Our target was a SnoaL-like domain-containing protein from Mesorhizobium: MTHELVIDIAANDLSRQTAEIMRRFNDVFQRHDPTALAELVAEDCVIENTVPAPDGARHAGKAACVALWSAIATQPGTRFDIEETFVAGDRATIRWRYFMADGNSLRGVNLMRVAGGRIVEAMGYVKG

We began with this 63-residue minibinder: MSEERYYIVRKDGGEVIPDEDPRASLARPDPDYVVMVARDEREALEFARPAVAFLRALRERAQ

A model of the two together, with the target as the first chain:
């Protein structure tokens, strides 16, 4: 039954690839350095963002997504605490707390999907 | 950095310039500006507006 081994190998490689993409993505925000976004983000990437209610703002296409994430990453006096990154295949969840310059914070989660070695989808939610 | 560059964009939309020294800009942040990656000034301004609107909405959500 050699088919089971091939399936397991493919699943492991995809999860490792996704985890590396998430590590590099998280580093953009941890280092406040948006340089890597251009190679991490797919041409057809879509963000459904955390606000405003009820659905969040939609940002479609690589240029829009890179612009949004670079603006967030470079905000002075802010930081993300990454609470957990969980990866399964081509999907990940990133749980985070975002600290603003004024001392307030929010907790949230991003639901991420990758394809072709790049981020294609990010759906953001914050606690109400 | 062949096609994409850093831009400094004023949050009120009044100024868009190429950022010739992004490491200096990131080390000395100015709260009236955002540092962005874009292909040209038009793109930087076009996408800065929804990014600033989001940052404002997120701050309001946090109260």
């Amino acid at each position: 039954m050699t088919h089971e081994l091939v399936i397991d190998i493919a699943a492991n490689d995809l999860s490792r690839q996704t985890a590396e993409i998430m590590r590099r993505f998280n580093d953009v925000f941890q280092r406040h350095d948006p340089t890597a976004l251009a190679e991490l983000v797919a041409e057809d990437c879509v963000i459904e963002n955390t606000v405003p209610a009820p659905d969040g703002a939609r940002h479609a296409g690589k240029a829009a997504c890179v612009a949004l994430w670079s603006a967030i990453a470079t905000q002075p006096g802010t930081r993300f605490d990454i609470e957990e990154t969980f990866v399964a295949g081509d999907r990940a969840t990133i749980r985070w707390r975002y600290f603003m310059a004024d001392g307030n914070s929010l907790r949230g989660v991003n639901l991420m999907r990758v394809a072709g070695g790049r981020i294609v989808e990010a759906m953001g939610y914050v606690k109400g | 950095m062949s096609e994409e560059r850093y831009y400094i964009v004023r949050k009120d939309g009044g100024e868009v310039i190429p950022d010739e020294d992004p490491r200096a800009s990131l080390a000395r942040p100015d709260p009236d500006y955002v540092v962005m990656v874009a292909r040209d000034e038009r793109e930087a301004l076009e996408f800065a507006r929804p990014a600033v609107a989001f940052l404002r909405a997120l701050r309001e959500r946090a109260q």

Let us start at the site. The binder's third strand lay along the target helix that carries Ala67, Ser70 and Ala71. Its second helix ran from target Ala63 to a largely hydrophobic patch formed by target Val51, Leu68, Ile72, Tyr98, Met100 and Leu106. Every structure and binding outcome here was computed, not measured.

## Mutant 1

For p.Pro29Asp, the predicted change in binding was an increase. In the binder's first helix, proline had rested against target Pro76, which aspartate only grazed. Backbone hydrogen bonds from binder Val35 and Val37 also disappeared, so the contacts did not explain the gain. This became the best design so far.

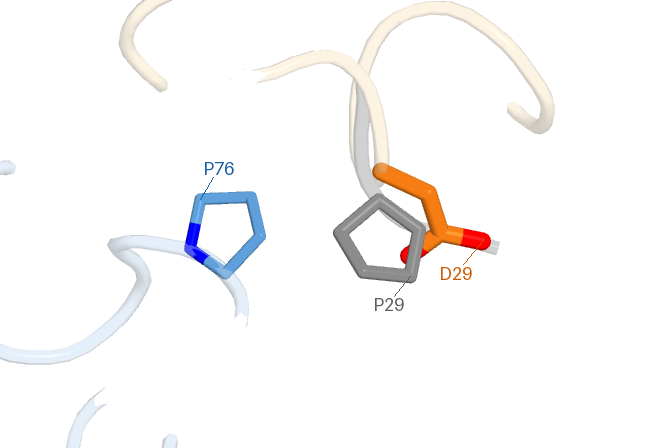
Here is p.Pro29Asp near target Pro76, with the old side chain gray, the new one orange and the target blue. In every panel, a dashed line is a polar contact in that particular model; the discussion ignores those that don't recur across predictions.

## Mutant 2

The substitution p.Ala51Gly was computed to be strongly unfavorable for binding. This second-helix alanine had only brushed target Leu68 and Ala71, yet with glycine the binder could not be placed reliably. Glycine's flexibility may have weakened the helix. We kept alanine.

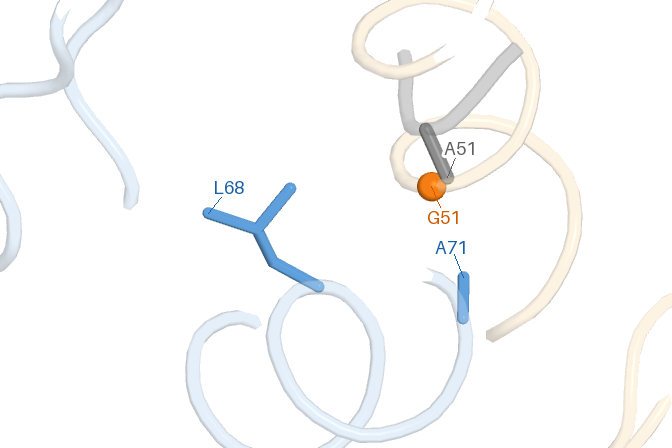
This is p.Ala51Gly beside target Leu68 and Ala71.

## Mutant 3

When we introduced p.Asp29Leu, we saw much looser predicted binding. Aspartate had hardly met target Pro76, and leucine left no trustworthy pose. Perhaps this first-helix position was too exposed for a large hydrophobic group. Aspartate stayed.

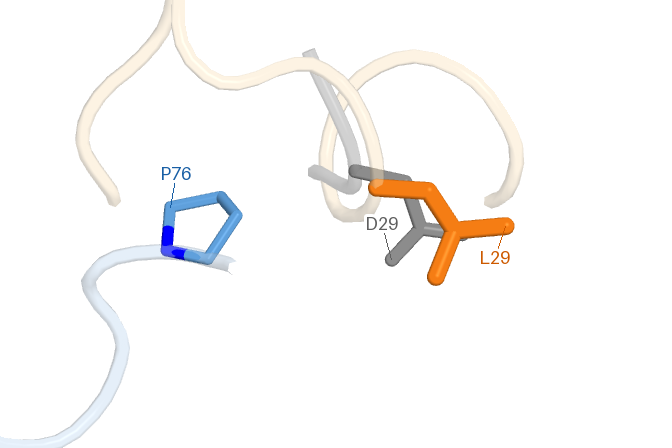
We see p.Asp29Leu with target Pro76.

## Mutant 4

For p.Leu58Pro, the modelled change in binding was a large decrease. Leucine had nestled among target Val51, Tyr98, Met100 and Leu106, whereas the mutant had no dependable pose. Proline lacks a backbone amide hydrogen and probably disrupted the second helix along with that packing. Leucine remained.

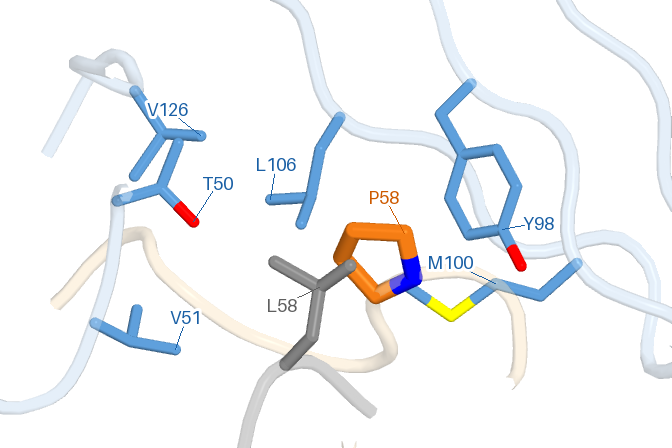
Laid onto the earlier pose, p.Leu58Pro appears among target Thr50, Val51, Tyr98, Met100, Leu106 and Val126.

## Mutant 5

The substitution p.Arg61Thr was predicted to be neutral for binding. Near the end of the second helix, arginine had leaned on target Val51, and threonine met target Leu106 instead. The trade seemed about even, and we kept arginine.

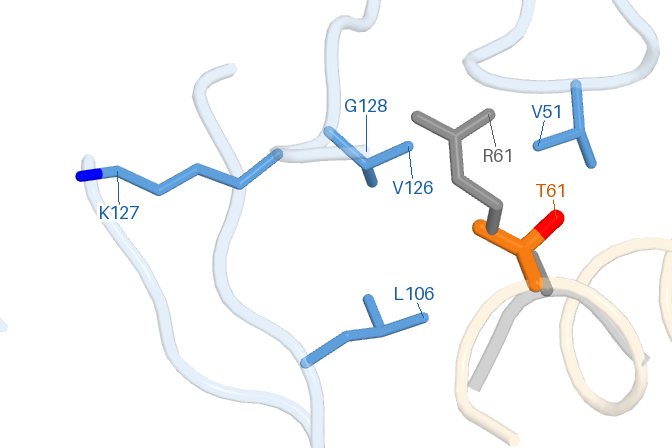
Around p.Arg61Thr are target Val51, Leu106, Val126, Lys127 and Gly128.

## Mutant 6

When we introduced p.Tyr6Trp/p.Lys11Ile/p.Leu58Met/p.Ala62Leu, predicted binding became much looser. Binder Tyr6, in the first strand, and Lys11, in a loop, had hydrogen-bonded to target Thr35 and Gln75 respectively. Binder Leu58 and Ala62 had both touched target Met100 and Leu106. No convincing complex emerged. Lost hydrogen bonds or crowding might have been responsible, but we could not single out a substitution. The set was dropped.

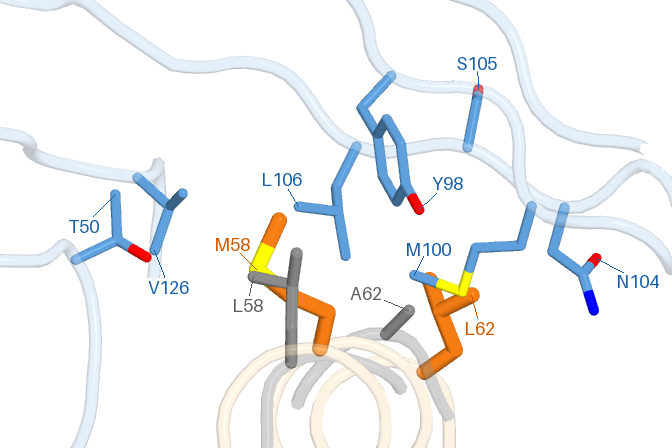
This view shows p.Leu58Met/p.Ala62Leu near target residues including Tyr98, Met100 and Leu106.

## Mutant 7

For p.Met36Val, the computed change in binding was essentially none. Methionine in the third strand had packed against target Ala67, while the shorter valine skimmed Ala67 and Ala71. Binder Tyr33 gained a backbone hydrogen bond to target Gln75, possibly offsetting contacts lost by binder Tyr6 and Val37. Methionine stayed.

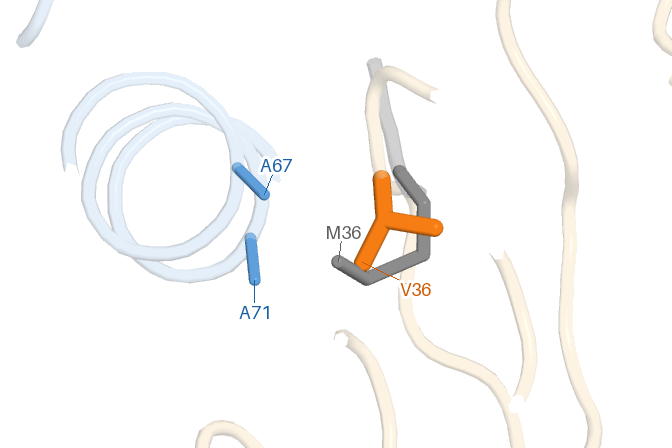
Here p.Met36Val faces target Ala67 and Ala71.

## Mutant 8

The substitution p.Leu55Asp was strongly unfavorable for predicted binding. This second-helix leucine had lain against target Gln75, and with aspartate the binder's placement became uncertain. Partly burying a charge is costly, and aspartate forms helices poorly, so either could have contributed. We retained leucine.

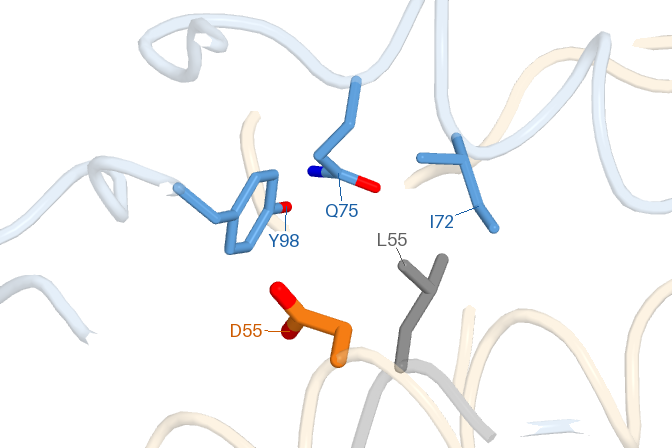
This is p.Leu55Asp with target Ile72, Gln75 and Tyr98.

## Mutant 9

When we introduced p.Phe47Asn, we saw tighter predicted binding. The ring had spanned target Ala63, Ala64 and Ala67 from the second helix, while asparagine packed only against Ala67. But notice what happened nearby: binder Met36, Ala51 and Leu55 gained packing against target Ala71, Leu68 and Ile72, respectively. Removing bulk may have let the surfaces settle closer. This became the best design so far.

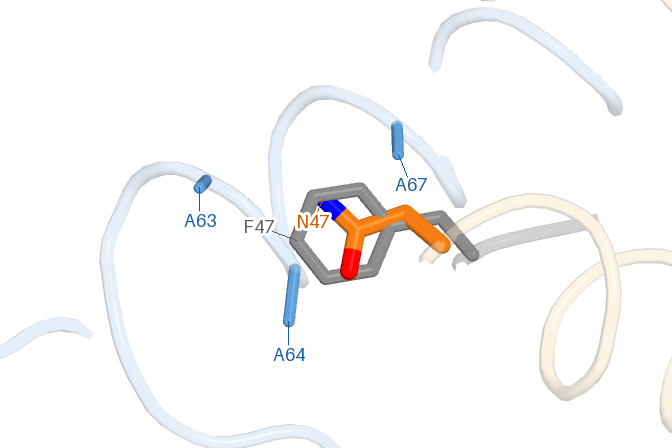
We see p.Phe47Asn opposite target Ala63, Ala64 and Ala67.

## Mutant 10

For p.Met1Val, the predicted change in binding was negligible. Neither residue held a lasting target contact from the binder's amino terminus. Binder Glu4 and Glu43 picked up target Ala38 and Ala63 without evident benefit, and the mutant was set aside.

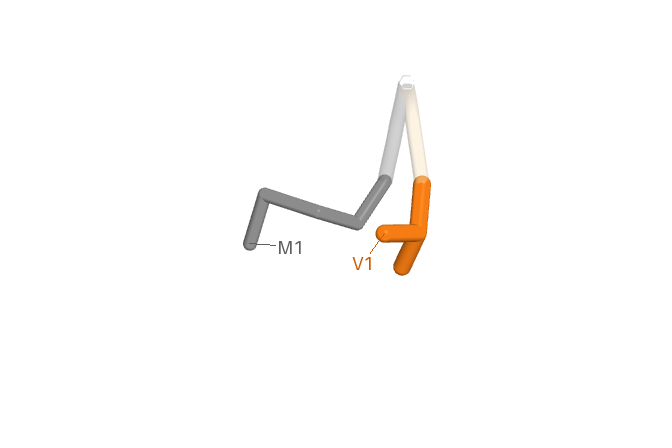
Here is p.Met1Val, with no target residue close enough to draw.

## Mutant 11

The substitution p.Ala27Lys was modelled as unfavorable for binding. Neither side chain steadily reached the target from the first helix. However, the backbone hydrogen bond between binder Val35 and target Ala71 vanished, suggesting an indirect effect. Alanine remained.

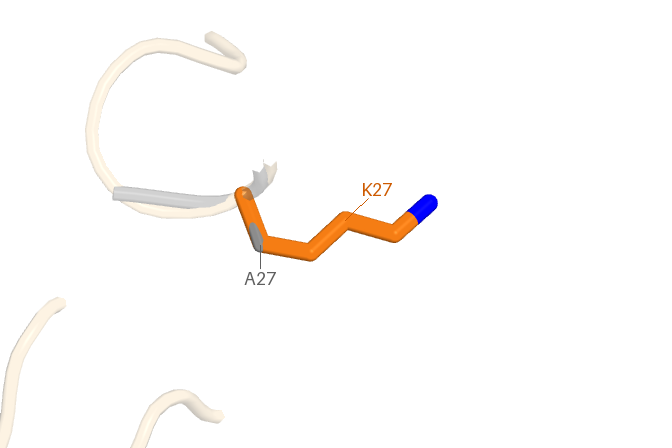
This view of p.Ala27Lys has no target residue within drawing range.

## Mutant 12

When we introduced p.Ala51Ser, computed binding was looser. Both residues sat against target Leu68, so the contacts alone offered no explanation. Serine is more polar and, like the glycine we tried earlier, favors helices less than alanine does, which may have mattered. Again we kept alanine.

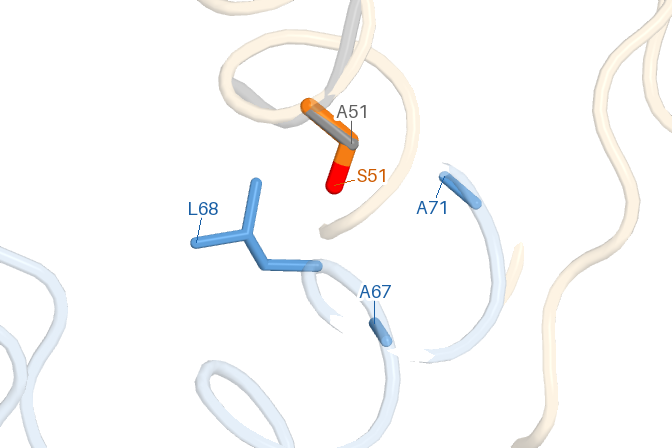
Around p.Ala51Ser are target Ala67, Leu68 and Ala71.

## Mutant 13

For p.Asp30Glu/p.Asn47Asp/p.Phe54His/p.Arg59Ala, the predicted change in binding was a large decrease. Loop position 30 and the three second-helix positions all kept their target neighbors. Histidine even added a hydrogen bond to target Asn49, though it put a polar ring against Val51, Leu68 and Ile72. Elsewhere, binder Val35 swapped its backbone bond from target Ala71 to Ser70, and binder Arg61 lost its bond to the backbone of target Lys127. The cause could not be isolated, and none was kept.

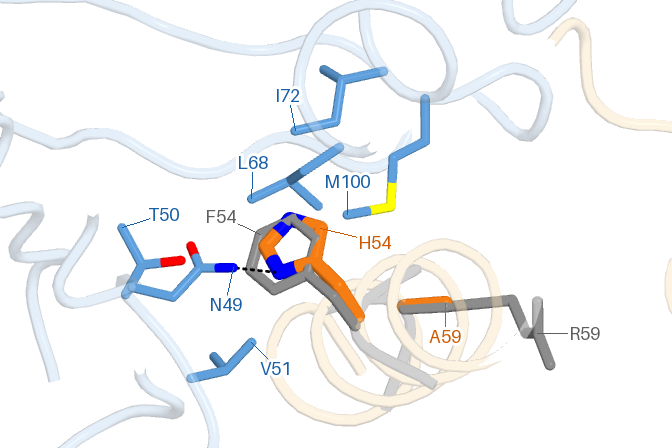
Here p.Phe54His/p.Arg59Ala appears with target Asn49, Thr50, Val51, Leu68, Ile72 and Met100.

## Mutant 14

The combination p.Lys11Gln/p.Ile17Val/p.Arg28Trp/p.Val37Phe was computed to be strongly unfavorable for binding. Position 11 lost its hydrogen bond to target Gln75, position 17 stayed off the interface, and tryptophan gained packing against target His32 and Thr74. Valine 37 had touched target Pro34, Val66 and Ser70, whereas phenylalanine met Ala38 and Val66. Binder Val35 lost its backbone bond to target Ala71. The larger ring might have displaced the third strand, but it was never tested alone. We discarded the set.

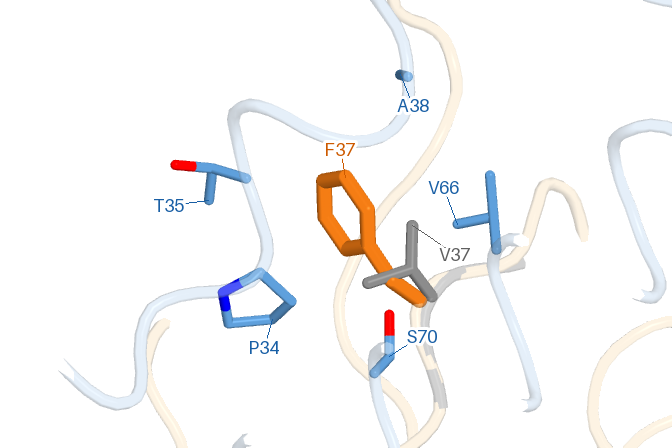
This is p.Val37Phe among target Pro34, Thr35, Ala38, Val66 and Ser70.

## Mutant 15

When we introduced p.Leu58Phe, predicted binding held steady. Phenylalanine preserved leucine's contacts and also reached target Trp96. The patch apparently had room for a larger hydrophobic group without rewarding it, so leucine stayed.

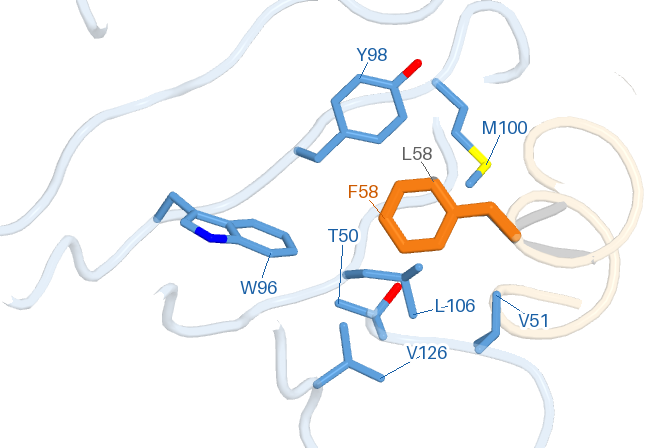
We see p.Leu58Phe with target residues including Val51, Trp96, Tyr98, Met100 and Leu106.

## Mutant 16

For p.Met1Val/p.Tyr6Trp/p.Ile8Ala/p.Glu20Asp, the modelled change in binding was an increase. Tyrosine had hydrogen-bonded to target Asp33 and Thr35 and touched Pro34. Tryptophan made no stable contact, and the other three positions made none before or after. Meanwhile, binder Arg28 gained a hydrogen bond to the backbone of target His32, and binder Glu4 and Glu43 met target Ala38 and Ala63. Those last two contacts had also appeared with p.Met1Val alone, which was neutral. The binder may have shifted favorably, but no single substitution could take the credit. All four entered the best design so far.

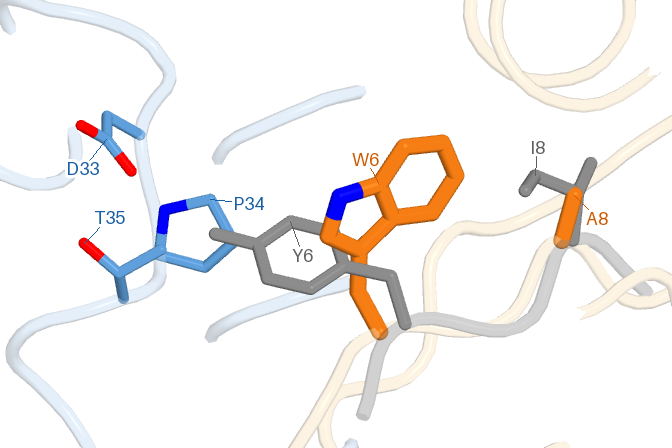
Here p.Tyr6Trp/p.Ile8Ala is shown with target Asp33, Pro34 and Thr35.

## Mutant 17

The substitution p.Arg59Lys was neutral for predicted binding. Arginine had grazed target Met100 from the second helix, and lysine, with the same charge, lightly touched Met100 and Asp102. We kept arginine.

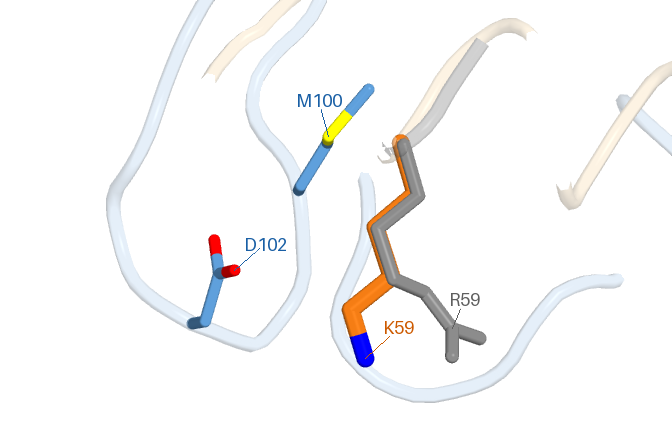
This is p.Arg59Lys near target Met100 and Asp102.

## What the predictions favored

The best design overall carried p.Met1Val/p.Tyr6Trp/p.Ile8Ala/p.Glu20Asp/p.Pro29Asp/p.Phe47Asn. Its predicted binding was far better than the starting design's, and its interface was modelled with confidence.

Here was its sequence: VSEERWYAVRKDGGEVIPDDDPRASLARDDPDYVVMVARDEREALENARPAVAFLRALRERAQ

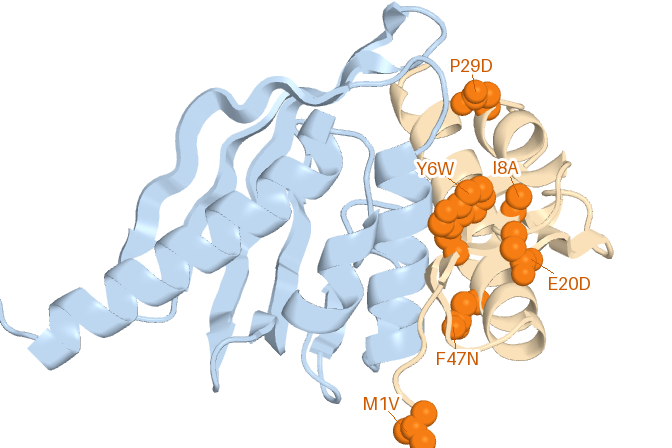
The whole final complex has the target in pale blue, the binder in pale orange and the side chains changed from the start as orange spheres.

So what did this target want? The predictions favored an intact second helix with a hydrophobic face. Binder Phe54 covered target Val51, Leu68 and Ile72, and binder Leu58 and Ala62 covered target Met100 and Leu106. Position 58 accepted leucine or phenylalanine, position 55 preferred leucine to aspartate, and position 51 preferred alanine. At position 47, asparagine did better than a bulky ring.

Alongside that helix, the favored design held its third strand close, with binder Val35 bonded backbone to backbone with target Ala71, and the compact Val37 against target Pro34, Val66 and Ser70. Binder Lys11, Arg28 and Arg61 added hydrogen bonds, and aspartate was the best residue tried at position 29.

The predictions argued against glycine or serine at 51, aspartate at 55, proline at 58, leucine at 29 and lysine at 27. Histidine at 54 and phenylalanine at 37 were suspect, though tried only in combinations. Above all, the predictions favored preserving the hydrophobic helix face and the closely fitting strand over simply adding contacts.